Tuning a nanobody against hydroxyisourate hydrolase

An arginine on a loop of hydroxyisourate hydrolase, a Pseudomonadota enzyme, forms the only salt bridge with the starting nanobody. The site also offers histidines, aliphatic side chains and backbone groups for hydrogen bonding. All structures and binding changes here come from computer predictions, and none is measured.

Target sequence, possibly a single domain: MPGISVHVVDVSRGLPARGMRVEVTRIEPDGTRRRVGGGEIGDGGLLDDGALGRGDGVIAGLYEVELAVGDWFRAQGVDVGQPAFQESIVYRFGHAVPAEHVHLPIKLSPWGVSVWRGH

Starting nanobody: QVQLQESGGGLVQAGGSLRLSCTTSGLTFSNSVMSWFRQAPGEEREFVGAIGVNGDFTDYADSVKGRFTISRDNAKNTFYLQMNSLKTEDTAVYYCAAFDLELFFDDDDDWYWGQGTQVTVSS

Backbone model:
């Protein structure tokens, strides 16, 4: 089903980032932000939002995914400070063809992040 | 070809113990995240726990914390679930699952799954 999926792994510990909060918004041409999905990263490291994964509310446009990285690492017992170097990660991407699924695999550690479009 | 095979399931009385094993082939075990999941009839598959690639870090579902222990033996390409103080609600098919951190970027399901092994806890 065409939609948007997000998969987050903490590579510093080799674990899915289970419980990390994620928001997905669409940026309208006038700058207005519309929440289209979000929730927590689920047990397998995938964002727990089946509706978003099936494309509910997904139209062509600009999108951002925001990950609450600092809060998550602190909840894991990792001393990342306040604010953390990566307190949140915001990744803006375009979704021009709604019939094509966008998968975002995200590898992160307290000090770095790697995001690109998956296949 | 990646293969995961669970063993050690069976019938056990409440309060008892079982140890499940998951043997693997065709993946780089030392670079793979390993997890246990379970599924009771009519329920969604439920996370039990995970262990990181070098075994230093674990994560457990609240329902099993303190009763279940996950471990790995990289020399034997084997992943274990020690289940103690079993309850009837632990009755399920248990699955081992893995993904390779270097192959994480495909949009296919990154997880490889075993066939499952039945655990039945009787009162």
């Amino acid at each position: 089903m065409p939609g948007i999926s997000v998969h987050v792994v903490d590579v510093s510990r080799g674990l899915p980032a289970r419980g990390m909060r994620v928001e997905v918004t669409r940026i309208e041409p006038d700058g207005t932000r519309r929440r289209v999905g979000g929730g927590e990263i689920g047990d397998g490291g995938l964002l727990d939002d089946g509706a978003l994964g099936r494309g509910d509310g997904v139209i062509a446009g600009l999108y951002e995914v925001e990950l609450a990285v600092g809060d998550w690492f602190r909840a894991q017992g990792v001393d990342v400070g306040q604010p953390a170097f990566q307190e949140s990660i915001v990744y803006r991407f375009g979704h021009a063809v709604p019939a094509e699924h966008v998968h975002l695999p995200i590898k992160l550690s307290p000090w770095g992040v790697s995001v690109w479009r998956g296949h | 070809q990646v293969q995961l095979q669970e063993s050690g399931g069976g019938l056990v009385q409440a309060g008892g113990s079982l140890r499940l094993s998951c043997t693997t082939s065709g993946l780089t075990f030392s670079n793979s995240v390993m997890s246990w999941f379970r599924q009771a009839p009519g329920e969604e598959r439920e996370f039990v726990g995970a262990i990181g690639v070098n075994g230093d870090f674990t994560d457990y579902a609240d329902s099993v914390k303190g009763r279940f222990t996950i471990s790995r033996d990289n020399a034997k390409n084997t992943f274990y679930l020690q289940m103690n103080s079993l309850k009837t609600e632990d009755t399920a098919v248990y699955y081992c699952a893995a993904f390779d951190l270097e192959l994480f970027f495909d949009d296919d399901d990154d997880w490889y799954w075993g066939q499952g092994t039945q655990v039945t806890v009787s009162s």

Numbering runs sequentially along each chain. Every mutant is made from the incumbent, the best design so far, and is compared with it.

Q: What does D108P do? The binder's Asp108, in CDR3, has no steady contact with the target.

A: The mutant is predicted to bind worse, and the starting design stays. No reliable pose emerges, perhaps because proline restricts the backbone in a way this loop accommodates poorly.

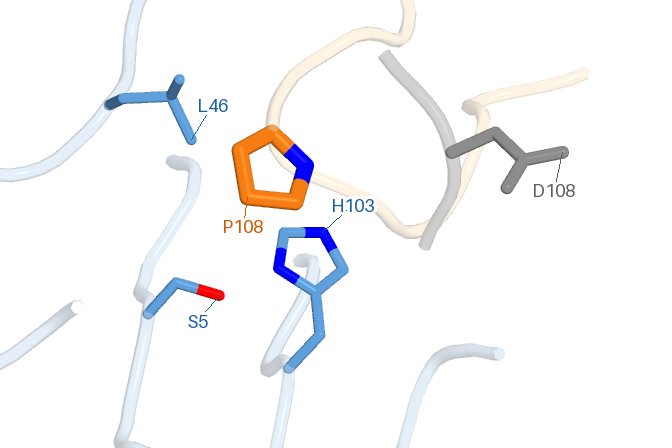
D108P on the earlier pose near target Ser5, Leu46 and His103, with the old side chain gray, the new one orange and the target blue. Dashes in these pictures mark polar contacts in a single prediction; the text follows the consensus of the predictions, so the two can differ.

Q: What if D108P comes with V53P and D107S? Val53 in CDR2 grazes target Arg13 and Gly14, while Asp107 in CDR3 rests against target His103.

A: This mutant is expected to be a far stronger binder and becomes the incumbent. Pro53 packs on target Gly14, Ser107 makes a backbone hydrogen bond to target His103, and Pro108 lies against target Leu46 and His103. The binder's Asp106 also pairs backbones with target His119, though Val33 and Phe104 each lose a contact. Since D108P alone was unfavorable, any benefit from that proline seems to depend on its companions.

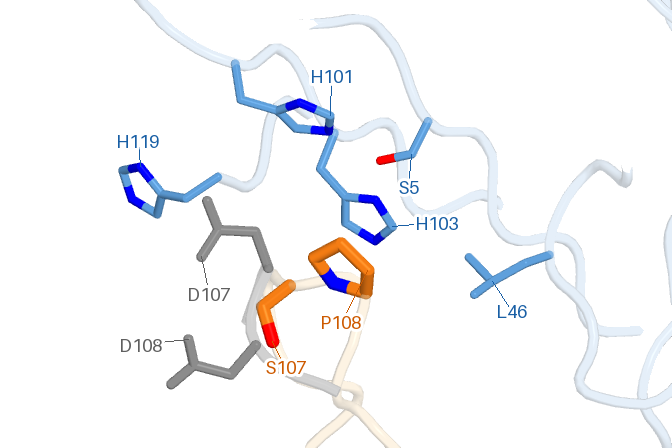
D107S and D108P near target Leu46, His103 and His119, with the old binder laid onto the new pose.

Q: How does G52D fare? The binder's Gly52, in CDR2, lightly touches target Arg13, Gly14 and Leu15.

A: It is computed to be highly unfavorable, with no dependable pose. Although an arginine is nearby, there may be too little room for a side chain here.

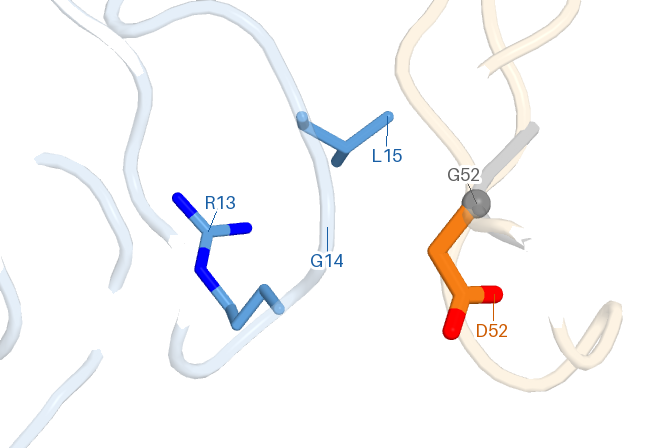
G52D on the earlier pose beside target Arg13, Gly14 and Leu15.

Q: What about two aromatics, I51F and P108Y? Ile51 in CDR2 brushes target Leu15, and Pro108 packs on target Leu46 and His103.

A: The pair is predicted to bind far worse and cannot be placed confidently. Either ring could crowd its surroundings, and tyrosine also gives up proline's backbone constraint.

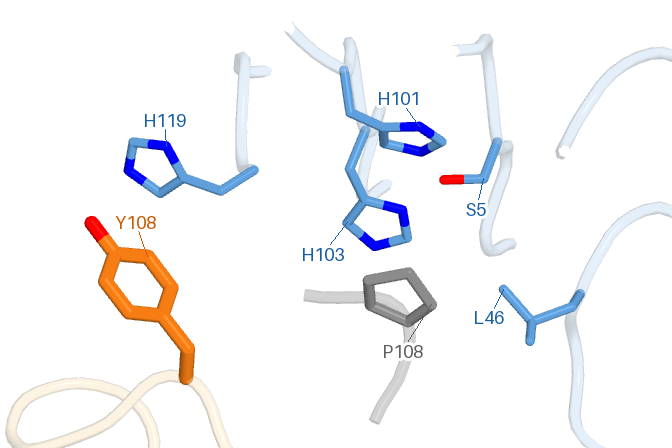
P108Y on the earlier pose near target Ser5, Leu46 and His103.

Q: What follows from T58N and D110S? Thr58 in CDR2 skims target Leu15, while Asp110 in CDR3 packs against target His7 and hydrogen bonds to it.

A: A far weaker binder is expected, and its pose is uncertain. Serine may be too short to keep the histidine bond, but T58N could also be responsible.

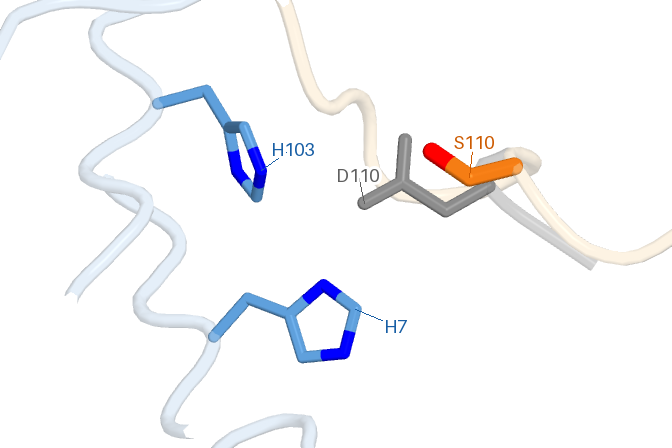
D110S beside target His7 and His103.

Q: How do V33L and D106N compare? Val33 in CDR1 just reaches target Gly14 and Pro16. Asp106 packs on target Gly118 and shares a backbone hydrogen bond with target His119.

A: These conservative mutations are computed to be very unfavorable together. With no trustworthy pose, the contacts cannot explain why.

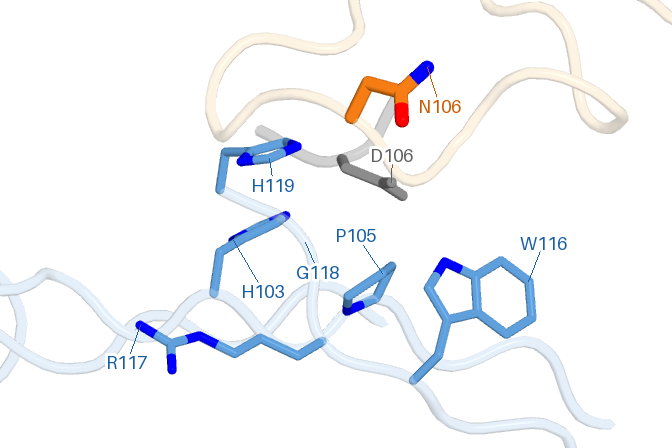
D106N near target Trp116, Gly118 and His119.

Q: What does D110E change? The binder's Asp110 touches and hydrogen bonds to target His7.

A: The mutant is predicted to bind about as well, so the incumbent stays. Glu110 keeps both interactions and adds a hydrogen bond to target His103. The longer acid's flexibility may offset the extra bond.

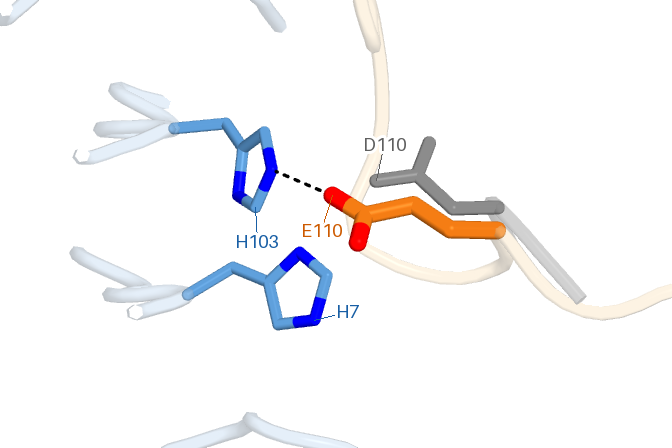
D110E with target His7 and His103.

Q: What happens with F105G and D106E in CDR3? Phe105 initially packed on target Pro105, Lys107 and Trp116, but has no steady contact in the incumbent. Asp106 meets target Gly118 and the His119 backbone.

A: The pair is computed to be favorable and is carried forward. Gly105 lightly touches target His103, Pro105, Trp116 and Gly118, while Glu106 keeps the backbone bond. Shedding an idle ring may let the loop settle, though neither mutation is tested alone.

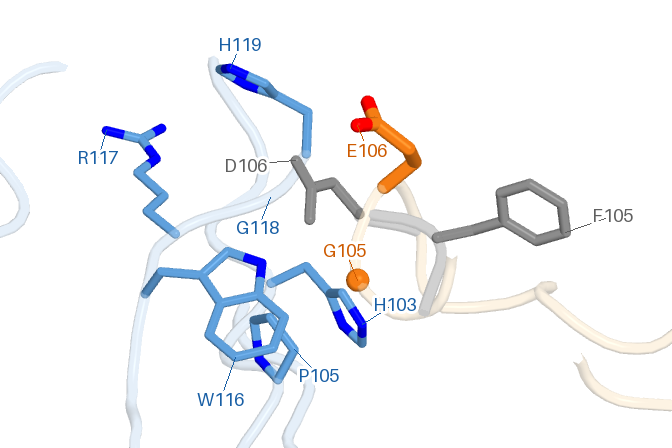
F105G and D106E near target Pro105, Trp116, Gly118 and His119.

Q: What do F99W, L101I and S107N do to CDR3? Phe99 packs on target Val9. Leu101 touches target Val9 and Gly14, and makes a backbone hydrogen bond to target Lys107. Ser107 makes one to target His103.

A: The mutant is expected to be a much weaker binder. Trp99 adds target Pro16 and Ile101 keeps its packing, but the backbone bonds to target Lys107, His103 and His119 all vanish. The loop probably shifts out of alignment.

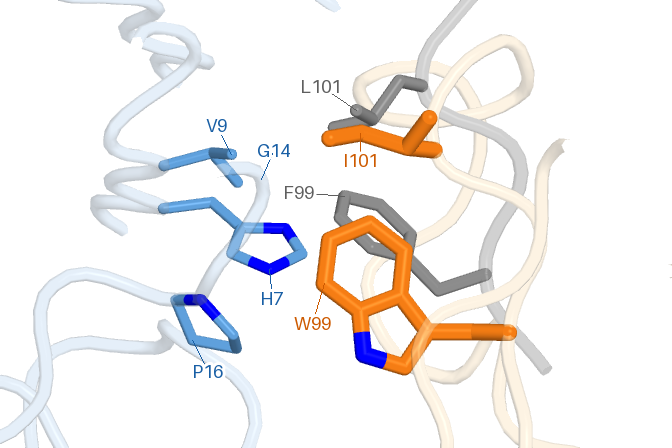
F99W and L101I near target His7, Val9, Gly14 and Pro16.

Q: How about A50F, G52L and G105S? In CDR2, Ala50 grazes target Leu15 and Gly52 grazes target Arg13 through Leu15. Gly105 skims the patch around target Trp116.

A: The trio is predicted to bind much worse, without a convincing pose. All three enlarge small residues close to the target, so crowding is plausible.

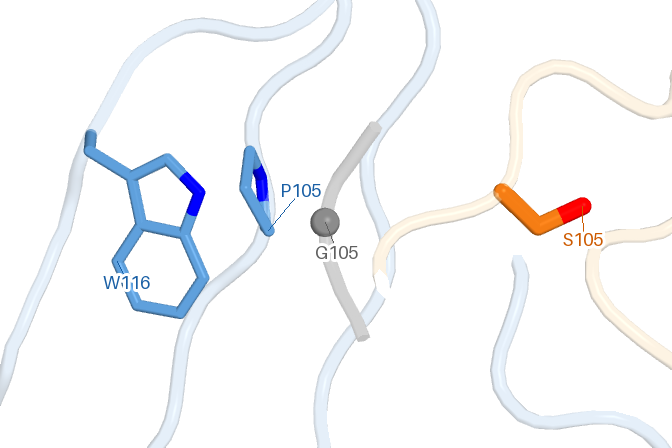
G105S on the earlier pose beside target Pro105 and Trp116.

Q: What comes of P53L, L101Y and P108A? Pro53 sits on target Gly14, Leu101 engages target Val9, Gly14 and Lys107, and Pro108 now covers target Ser5, Leu46 and His103.

A: This combination is computed to be strongly unfavorable and yields no reliable pose. Losing both prolines may loosen the loops, or tyrosine may overfill the leucine's space.

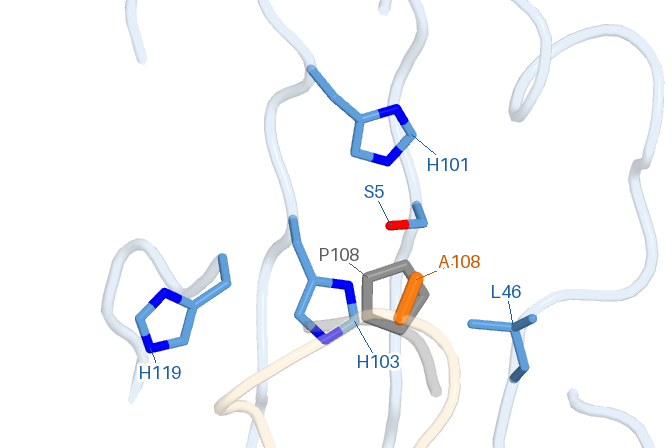
P108A near target Ser5, Leu46 and His103.

Q: What do A50V, G52A and F104Y bring? Ala50 and Gly52 make only glancing contact around target Leu15. Phe104 in CDR3 packs on target His7, Val9, Pro105, Lys107 and Trp116.

A: A weaker binder is expected. Val50 packs on target Leu15 and Pro16, Ala52 meets target Gly14, and Tyr104 adds hydrogen bonds to the backbone of target Ile106 and Lys107. However, framework Tyr60 loses its backbone bond to target Arg18. The added bulk may displace the binder enough to outweigh the gains.

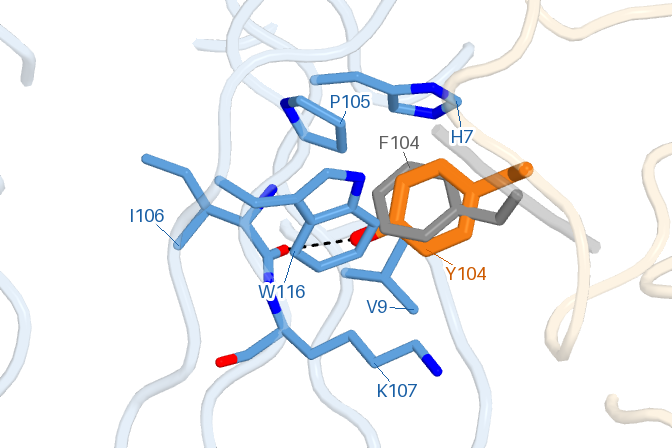
F104Y among target His7, Val9, Pro105, Ile106, Lys107 and Trp116.

Q: What is the effect of G52H, P108G and D110Y? Gly52 brushes target Arg13 through Leu15, Pro108 rests on target Ser5, Leu46 and His103, and Asp110 now only skims target His7 and His103.

A: The mutant is predicted to bind far worse, and no pose is convincing. Every mutant replacing Gly52 has fallen behind, suggesting tight space, though the other two mutations may contribute.

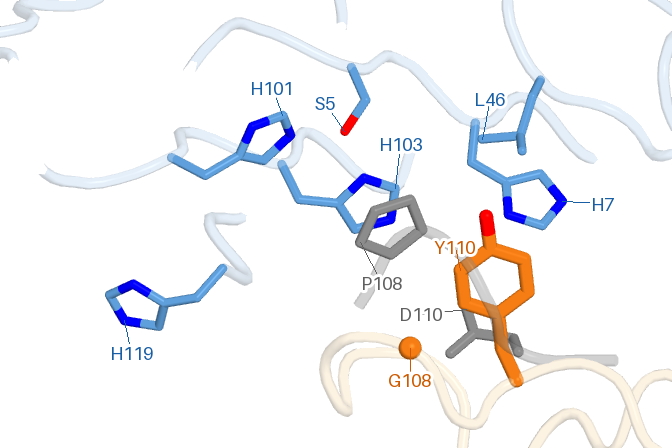
P108G and D110Y on the earlier pose near target His7, Leu46 and His103.

Q: What if G105F and P108D restore two starting residues? Gly105 lies lightly against the target's Trp116 patch, and Pro108 packs on target Ser5, Leu46 and His103.

A: The reversal is computed to be highly unfavorable. Phe105 finds no steady partner, and Asp108 retains only target Leu46. A compact, uncharged ring probably suits that surface better than a carboxylate, although the returning phenylalanine may share the blame.

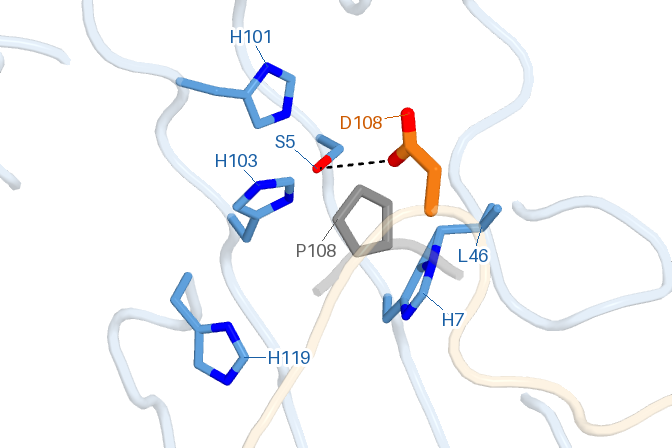
P108D near target Ser5, Leu46 and His103.

Q: How does F99L fare? The binder's Phe99 packs on target Val9.

A: It is predicted to bind better and becomes the incumbent. Leu99 packs on target His7 instead. As a lone mutation it earns the credit, perhaps because a smaller, flexible hydrophobic side chain fits this strand more comfortably.

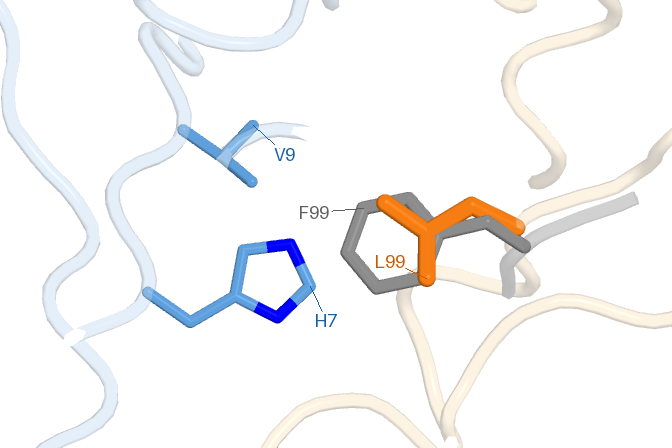
F99L beside target His7 and Val9.

Q: What about V33I and F57Y? Val33 grazes target Gly14 and Pro16, and Phe57 in CDR2 leans on target Arg13.

A: The pair is computed to be roughly neutral and is not kept. Ile33 packs on target Val9 and Gly14 through Pro16, and Tyr57 adds target Leu15. Hydrogen bonds to target His119 and His103 pass from Glu106 and Ser107 to Gly105 and Asp110, while Leu101 leaves target Val9. Gains and losses appear to cancel.

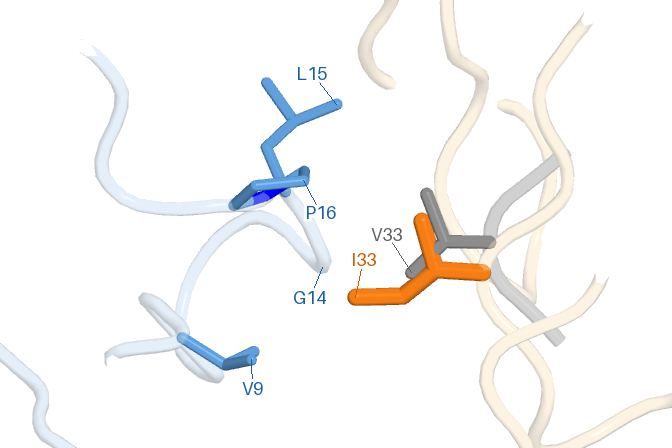
V33I near target Val9, Gly14, Leu15 and Pro16.

Q: What does M34L do? The binder's Met34, in CDR1, makes no steady target contact.

A: The mutant is expected to be an equally strong binder, or nearly so, and the incumbent stays. Leu34 makes no steady contact either, consistent with a mild swap away from the interface.

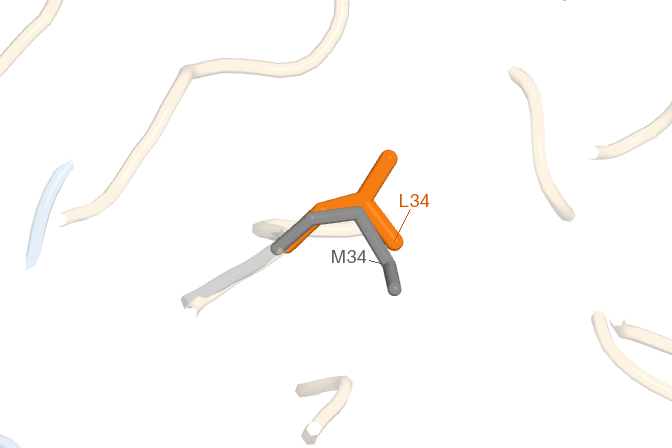
M34L, with no target residue close enough to draw.

Q: What results from F57G, S107V and D110S? Phe57 packs on target Arg13, Ser107 makes a backbone bond to target His103, and Asp110 rests against target His7.

A: The mutant is predicted to bind worse. All three positions fall to glancing contact, and the combined loss of packing and a hydrogen bond is the likely cause.

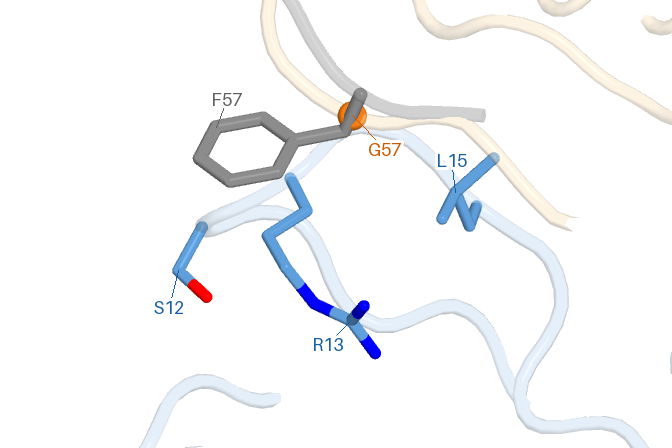
F57G near target Ser12, Arg13 and Leu15.

The best design carries V53P, F99L, F105G, D106E, D107S and D108P. It has a confidently modelled interface and is predicted to bind far better than the start.

Final nanobody: QVQLQESGGGLVQAGGSLRLSCTTSGLTFSNSVMSWFRQAPGEEREFVGAIGPNGDFTDYADSVKGRFTISRDNAKNTFYLQMNSLKTEDTAVYYCAALDLELFGESPDDWYWGQGTQVTVSS

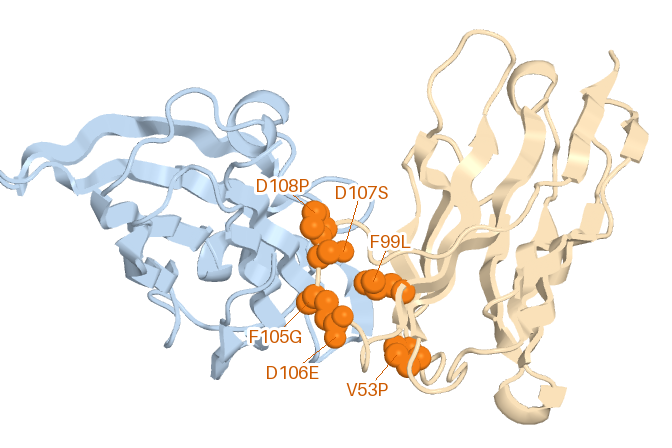
The final complex, with the target pale blue, the binder pale orange and the mutated side chains as orange spheres.

For this target, the predictions favor a hydrophobic CDR3 center: leucine at 99 against target His7, leucine at 101 against target Val9, aromatic Phe104 spanning target His7, Val9, Pro105 through Lys107 and Trp116, and Trp111 on target Pro16 and Gly44. Backbone bonds from binder positions 101, 106 and 107 hold target Lys107, His119 and His103. The favored loop combines Gly105, Glu106, Ser107 and Pro108, with an acid at 110 near target His7.

Outside CDR3, the favored designs have Pro53 on target Gly14 and an aromatic at 57 on target Arg13. The binder's Phe37 and Phe47 cover target Asp43, while Asp59 and Tyr60 hold target Arg18, though none of these four is tested by mutation.

The predictions argue against replacing the binder's Gly52 or, once its neighbors are in place, Pro108, and against adding bulk at 50 or 105. Much of this evidence comes from combined mutations. Extra contacts alone do not ensure better predicted binding, especially when they cost backbone hydrogen bonds.